Side-chain changes in an antibody Fv designed against glycine cleavage system H protein

Target, the glycine cleavage system H protein from Alphaproteobacteria: MIKYSEDHEWIDLNDDTGTVGISPHAIEQLGDIVFVELPDVGINVDKGDAVAVFESVKAASDIYSPASGEIIEVNTALLDDLTAITPEAAMDCWLFKVKVSDASDLDDMMDDAAYKAMIA

Starting Fv: VH: QVQLVQSGAEVKKPGASVKVSCKASGYTFTSHNIHWVRQAPGQGLEWIGYIFPLSGSTYYNQKFKNRVTMTRDTSTSTAYMELSRLRSEDTAVYYCARKGRGALSKRDDKTIWGQGTTLTVSS VL: DIQMTQSPSSLSASVGDRVTITCKASQSLSLLGKNWLNWYQQKPGKAPKLLIYAASKLESGVPSRFSGSGSGTDFTLTISPVQAEDFATYYCQQIIGRPWTFGAGTKLELK

This is the structural model for those sequences.
């Protein structure tokens, strides 16, 4: 199930594994991505921690973990070609996976309809 | 309440180093970047760089990159900035600041400043 | 780097006046429906005090005689009416990009 934060992160939670990325809308607003910093595998994060950076030609933004847990995987292949990070590919351009310690962290997040309403 | 409390004033000679501390309270220390800014007497504000407290990763203004080191201790919620090979023009008040959330955030999150640390560099 | 051009560099005013300070950015500070521009007041020997964030949002505890407006590249801080305690230096700041950059400041002096 996919949920969105007010910070334009999406999380796709399957069992206790959350795959995290940023929304098509956020990528559209940032424009061309020129730098990405990903978290280290094995660290423990709290919901709301700054864990990654996206930098575009227009702006730099921290990316926040939508859930508490351990970072168990990062998408290092993403760093091979930053031009592949487009609004159309955003849901495939995942950043990291977190082993979520408490699924209730997602309770205040938006489904797709609520998120689309927020960004309209 | 969010607070950043900085270490006290320093007097140093040219060529020495200084390490300024910034203790954070009232929020989760790893949730926001800590920036450092200075202001020479009678001058405007100059950005030095920032640190990610979670990872310890840093980004420095090019002007300072060979003389500044930013670190942190997450167990004490304290950020540090060390400036080496001091010159008289490094005389300034040094501020730490907790940045509000990044450009993608819809939250109206604000920047919080420390009280400043005066550094005097004189022979 | 995003250059911040602030004007005027100084101005004189009397208590009761309306004053306007402007700030122009070298590129748009607008992203995701917000303008990433702060205004600060600074008195001698003190840290900058946040007045306005997100271009127009008044910080808690700041009097309503302070207001911010503008979008994109052009921003304005207005003080009306000026009070005795408002004589200080004012700075704009962008926080959309790295590095942070500041206007050169506007010194508001008692006439």

Binder residues carry the prefix HC (heavy chain) or LC (light chain), and unprefixed residues belong to the target. Numbering is sequential along each chain. All structures and binding effects described here are computed predictions, not measurements.

The site centres on the target strand from A59 to Y64. HC G102, HC A103, HC L104 and LC I96 hydrogen-bond to it through their backbones, and HC N33 bonds to D62. Around it lie acidic residues: D7 pairs with HC R101 and HC R107, and E55 with LC R98. Nonpolar patches receive HC L104 (at A26 and L30), HC F52 (at A52 and V53) and HC L54 (at I43 and V51). Each mutant is compared with the baseline, the best design up to that point.

The first mutant combines HC F52N with HC K106E and gives a large predicted gain. In CDR-H2, the asparagine trades ring packing against A52 and V53 for a hydrogen bond to the A50 backbone. In CDR-H3, HC E106 only grazes E6, H8 and M118, much as the lysine did. The new bond may favor a small polar residue at HC 52, but neither change is isolated. Both enter the baseline.

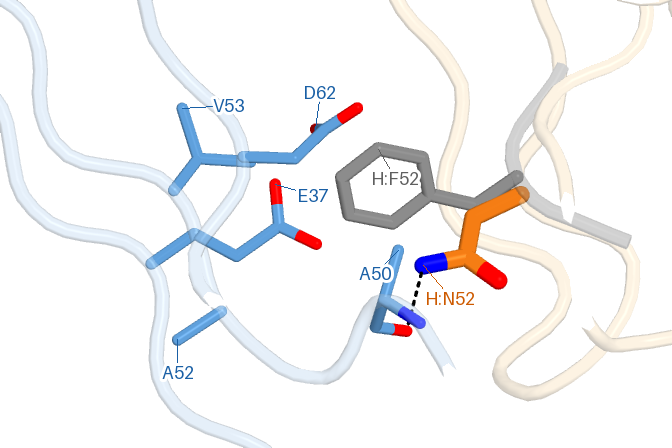
HC F52N is shown with A50, A52 and V53, with the old side chain gray, the new one orange and target residues blue. The close-ups each come from a single predicted structure, whose polar contacts are dashed; the text counts only contacts that most of the models share.

HC R101S with HC L104S is predicted to be severely damaging. In the baseline, the arginine bonds to the G48 backbone and lies against Y64, while the leucine rests on L30 and S61. Serines are probably too short to replace these CDR-H3 contacts, and the mutant cannot be placed reliably on the target.

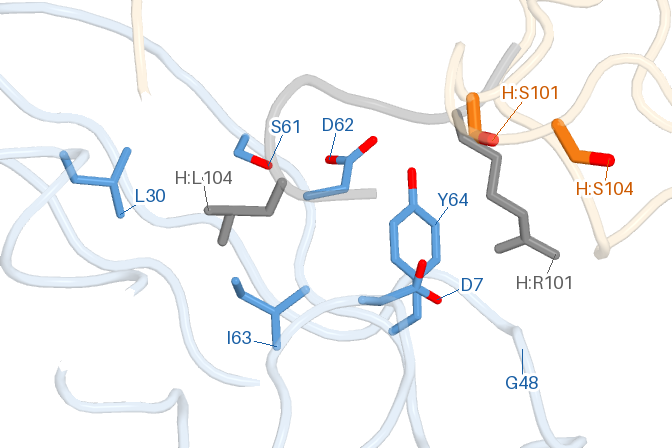
HC R101S and HC L104S are overlaid on the earlier pose near L30, G48, S61 and Y64.

HC L104N alone also brings a large predicted loss, again leaving the binding geometry uncertain. Asparagine is close to leucine in size but polar, which suggests that the patch at L30 needs a hydrophobic partner.

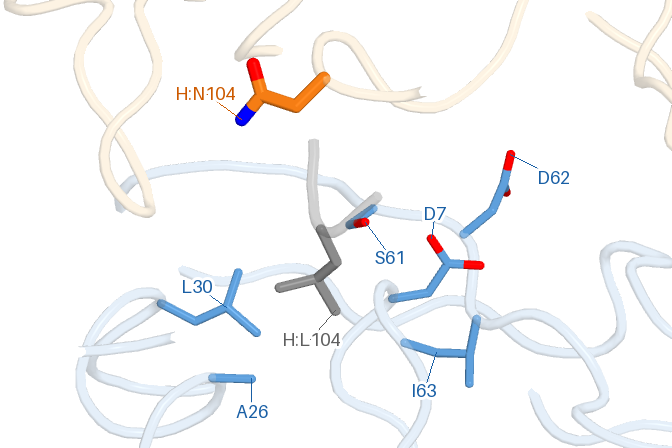
HC L104N is overlaid on the earlier pose beside A26, L30 and S61.

A large predicted loss follows from HC E106S with LC I96F. The serine gains a hydrogen bond to the E6 backbone. In CDR-L3, the phenylalanine lies against K58 and A59 but lacks the isoleucine's backbone bond to A60, and HC N52 loses its bond to A50. The bulky ring may displace the loop, although the serine could share responsibility.

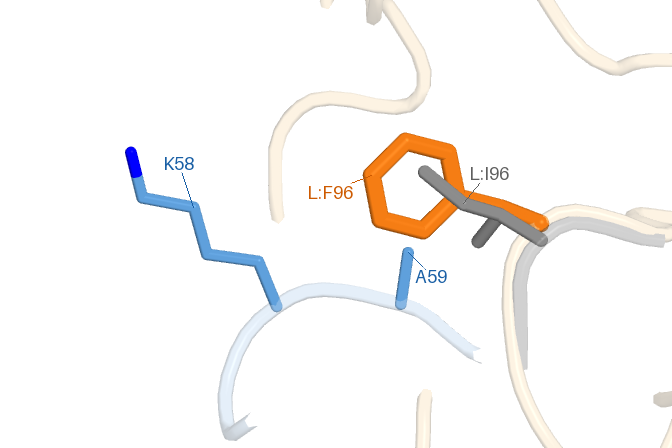
LC I96F is shown with K58 and A59.

The conservative pair HC R101K and LC I96V is predicted to be damaging. Valine keeps the contacts with A59 and A60, while lysine keeps the bond to G48 but no longer covers Y64. Losing arginine's flat guanidinium group against that ring is a plausible cause, though the smaller valine may also matter.

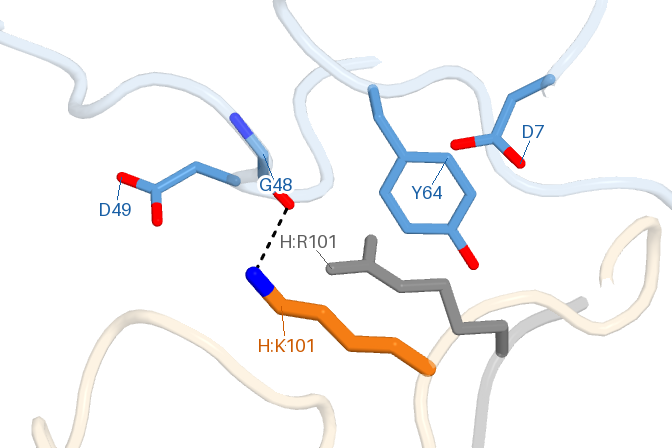
HC R101K is shown with D7, G48 and Y64.

Combining HC S57Y with HC L104F produces a predicted loss. The CDR-H2 tyrosine replaces a hydrogen bond to E37 with packing against F35, E37 and V53, and the phenylalanine meets L30 and S61 as leucine did. Either the missing bond or a poorer fit of the larger rings could account for the result.

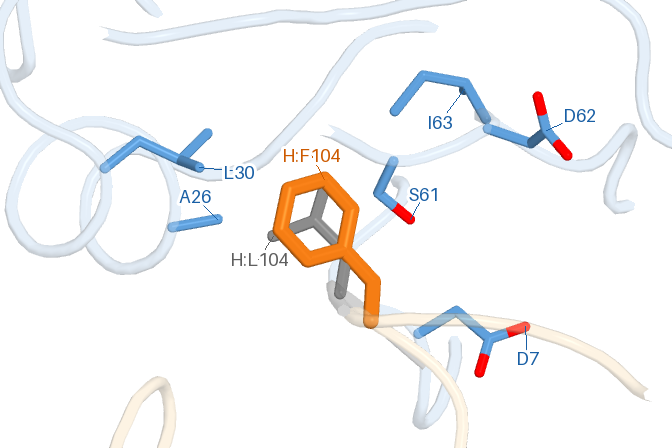
HC L104F is shown with A26, L30 and S61.

The reversion HC N52F, together with HC R101W, is predicted to be damaging. Phenylalanine spreads over A50 to V53 but gives up the bond to A50. Tryptophan finds no lasting contact, and HC R107 takes over G48 and Y64. The added packing apparently does not repay what the two replaced side chains provided.

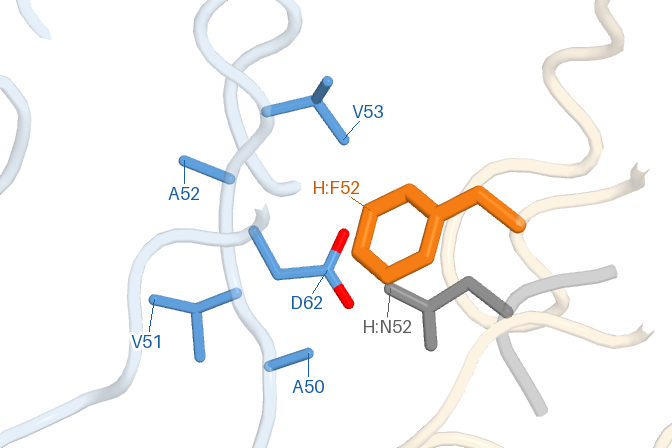
HC N52F is shown with A50, V51, A52 and V53.

HC T28N with HC S105N is predicted to be tolerated, with no clear gain or loss. In CDR-H1, HC N28 turns a glancing contact with D46 into a hydrogen bond, while HC N105 loses the serine's bond to D7. The effects may cancel, or both may be small. Neither change is kept.

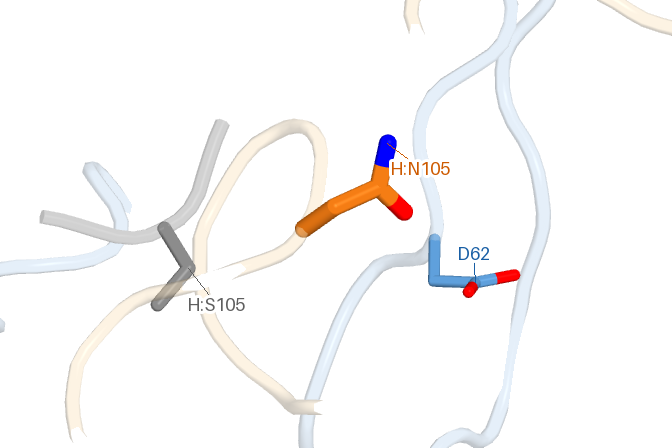
HC S105N is shown near D62, with the old binder overlaid on the new pose.

HC K99G with LC I95V is predicted to be advantageous. Neither position, in CDR-H3 and CDR-L3 respectively, holds a stable target contact before or after. Elsewhere, HC T30 bonds to D49, HC L54 meets V51 and the HC R101 backbone bonds to Y64, while LC L31 leaves L30. Smaller side chains may let the loops settle differently, an indirect effect that cannot be assigned to either change. Both are carried forward.

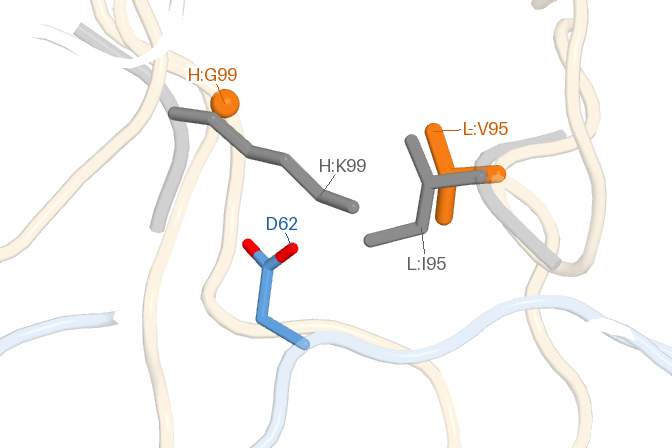
HC K99G and LC I95V are shown with D62.

Against this new baseline, LC L31N with LC R98F gives a large predicted loss. The changes remove a CDR-L1 leucine that rests on Q29 and a CDR-L3 arginine that lies against F35 and A60 and forms a salt bridge with E55. No dependable model of the complex emerges. Leaving E55 without its partner is a likely contributor.

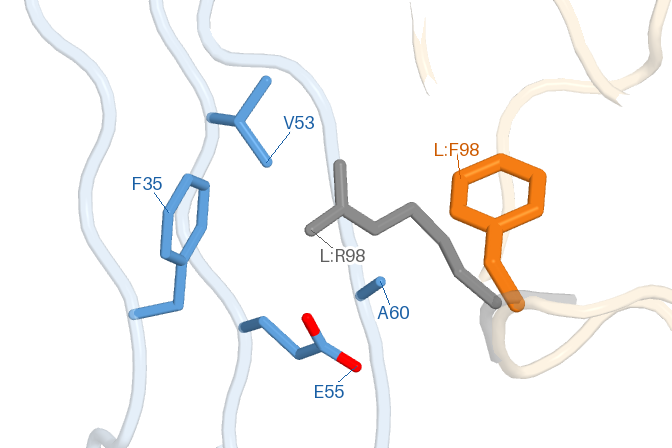
LC R98F is overlaid on the earlier pose near F35, E55 and A60.

The mutant carrying HC N33R and LC G97W shows a predicted loss. The CDR-H1 arginine converts a hydrogen bond with D62 into a salt bridge, and the tryptophan covers V57, K58 and A59, where glycine only brushed A60. However, the backbone bond between HC A103 and A60 disappears, so the added bulk may disturb the fit along the central strand.

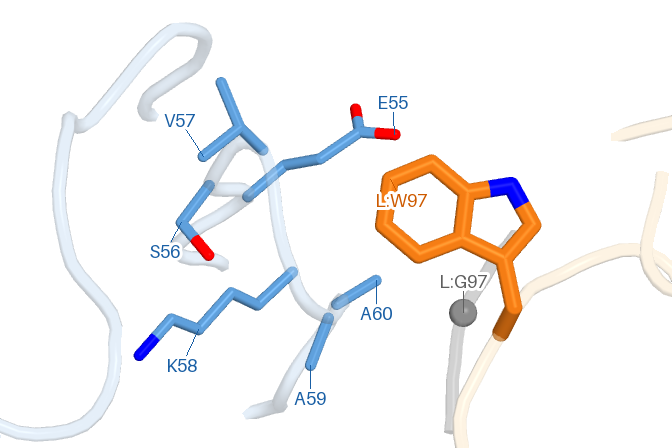
LC G97W is shown with V57, K58, A59 and A60.

On its own, LC R98H is predicted to be damaging. Histidine still touches A60, but it loses F35 and offers E55 a hydrogen bond in place of the salt bridge. This suggests that arginine's charge and reach are valuable here.

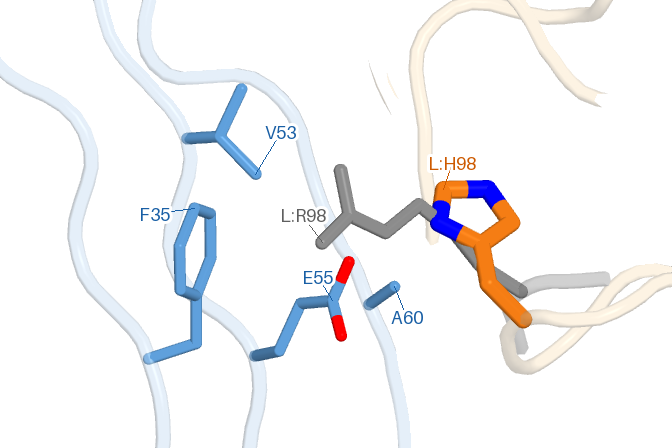
LC R98H is shown with F35, E55 and A60.

HC R101W, this time alone, results in a predicted loss. Tryptophan leaves G48 and Y64 to HC R107 and lies along A60 to D62, forming a backbone bond with D62. HC A103 loses its bonds to A60 and S61, and LC R98 loses contact with A60. In neither mutant does tryptophan reproduce the arginine's contacts, which may be the common cost.

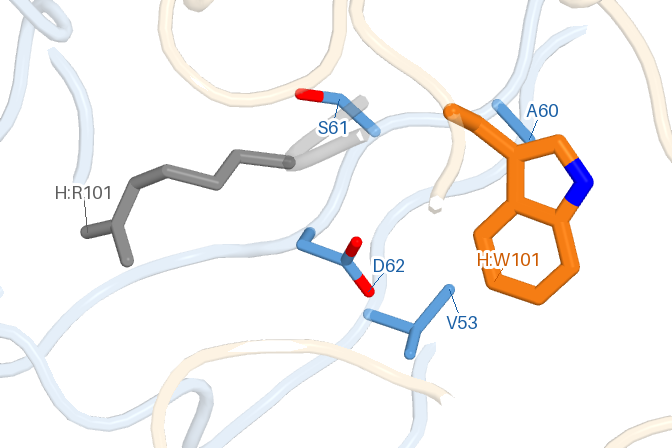
HC R101W is shown with A60, S61 and D62, with the old binder overlaid on the new pose.

HC S31K with HC A103M is predicted to be roughly neutral. The CDR-H1 lysine forms a salt bridge with D49 and bonds to the K47 backbone, where serine made only light contact. Methionine packs along A59 to S61, but the alanine's backbone bonds are lost, as is the bond from HC T30 to D49. These exchanges appear to balance, and the baseline stands.

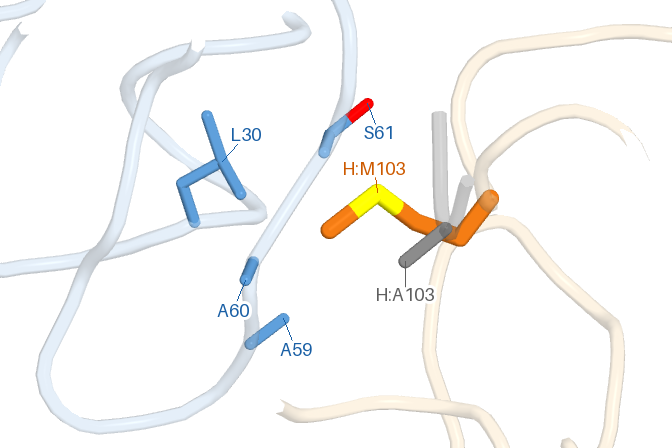
HC A103M is shown with A59, A60 and S61.

LC P99S yields a predicted gain. Neither proline nor serine at this CDR-L3 position makes lasting contact with the target. LC L31 gains A59, LC L32 exchanges H8 for H25, and the backbone bond to Y64 passes from HC R101, which also releases G48, to HC G102. These mixed shifts do not clearly explain the gain, though removing proline may relax the loop next to LC R98. The change joins the baseline.

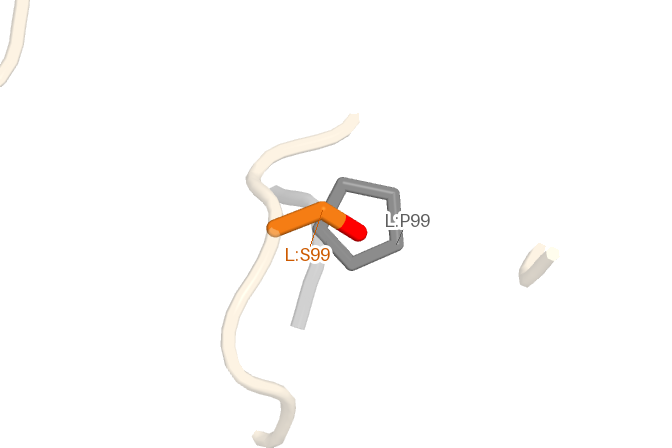
LC P99S is shown with no target residue near enough to be drawn.

LC L31F is predicted to be tolerated, without a net benefit. The ring keeps A59 and adds Q29 and L30, and HC R101 regains its bonds to G48 and Y64. In return, HC R107 loses a salt bridge with E6 and LC L32 leaves H25, which may offset the wider packing. The change is not retained.

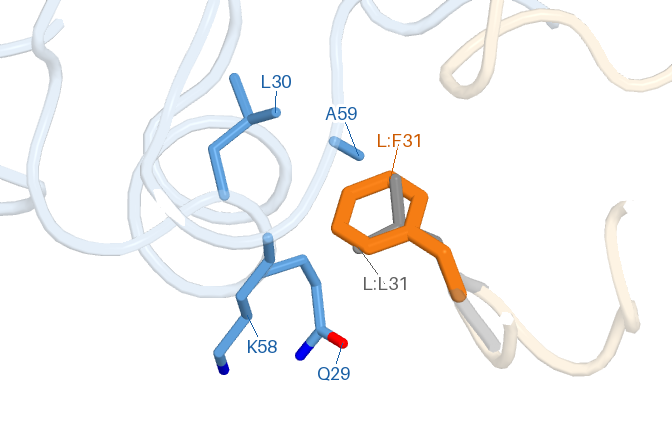
LC L31F is shown with Q29, L30 and A59.

The best design overall carries HC F52N, HC K99G, HC K106E, LC I95V and LC P99S. It shows a large predicted gain over the start, and its interface is modelled with confidence.

Final Fv: VH: QVQLVQSGAEVKKPGASVKVSCKASGYTFTSHNIHWVRQAPGQGLEWIGYINPLSGSTYYNQKFKNRVTMTRDTSTSTAYMELSRLRSEDTAVYYCARGGRGALSERDDKTIWGQGTTLTVSS VL: DIQMTQSPSSLSASVGDRVTITCKASQSLSLLGKNWLNWYQQKPGKAPKLLIYAASKLESGVPSRFSGSGSGTDFTLTISPVQAEDFATYYCQQVIGRSWTFGAGTKLELK

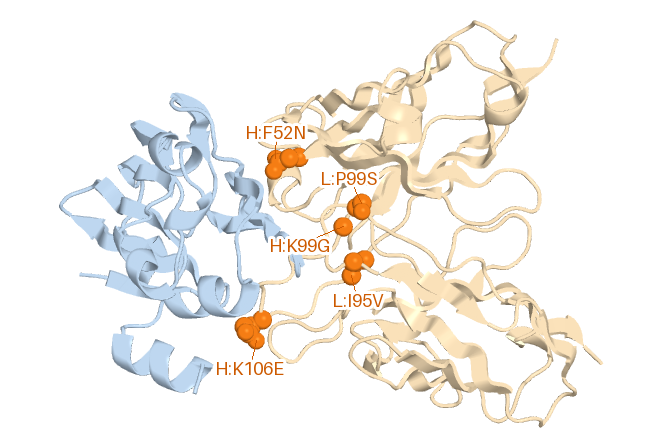
The final complex is shown with the target pale blue, the binder pale orange and the side chains that differ from the start as orange spheres.

The predictions favor a binder that follows the A59 to Y64 strand closely, with backbone hydrogen bonds from HC 102 to HC 104 and from LC I96. Single changes give the clearest support to a hydrophobic leucine at HC 104 against L30, arginine at HC 101 between D7 and Y64, and arginine at LC 98 opposite E55. Paired changes give weaker support to small polar residues at HC 33, HC 52 and HC 57, facing D62, the A50 backbone and E37, and to isoleucine at LC 96 and glutamate at HC 106 beside H8. Leucines at HC 54, LC 31 and LC 32 cover the flanks, with room for a ring at LC 31.

Away from direct contact, the predictions favor serine at LC 99 and the pairing of HC G99 with LC V95. They disfavor a polar residue at HC 104, replacement of either key arginine, and bulky additions near the central strand, where extra packing at the expense of backbone hydrogen bonds brings no predicted gain.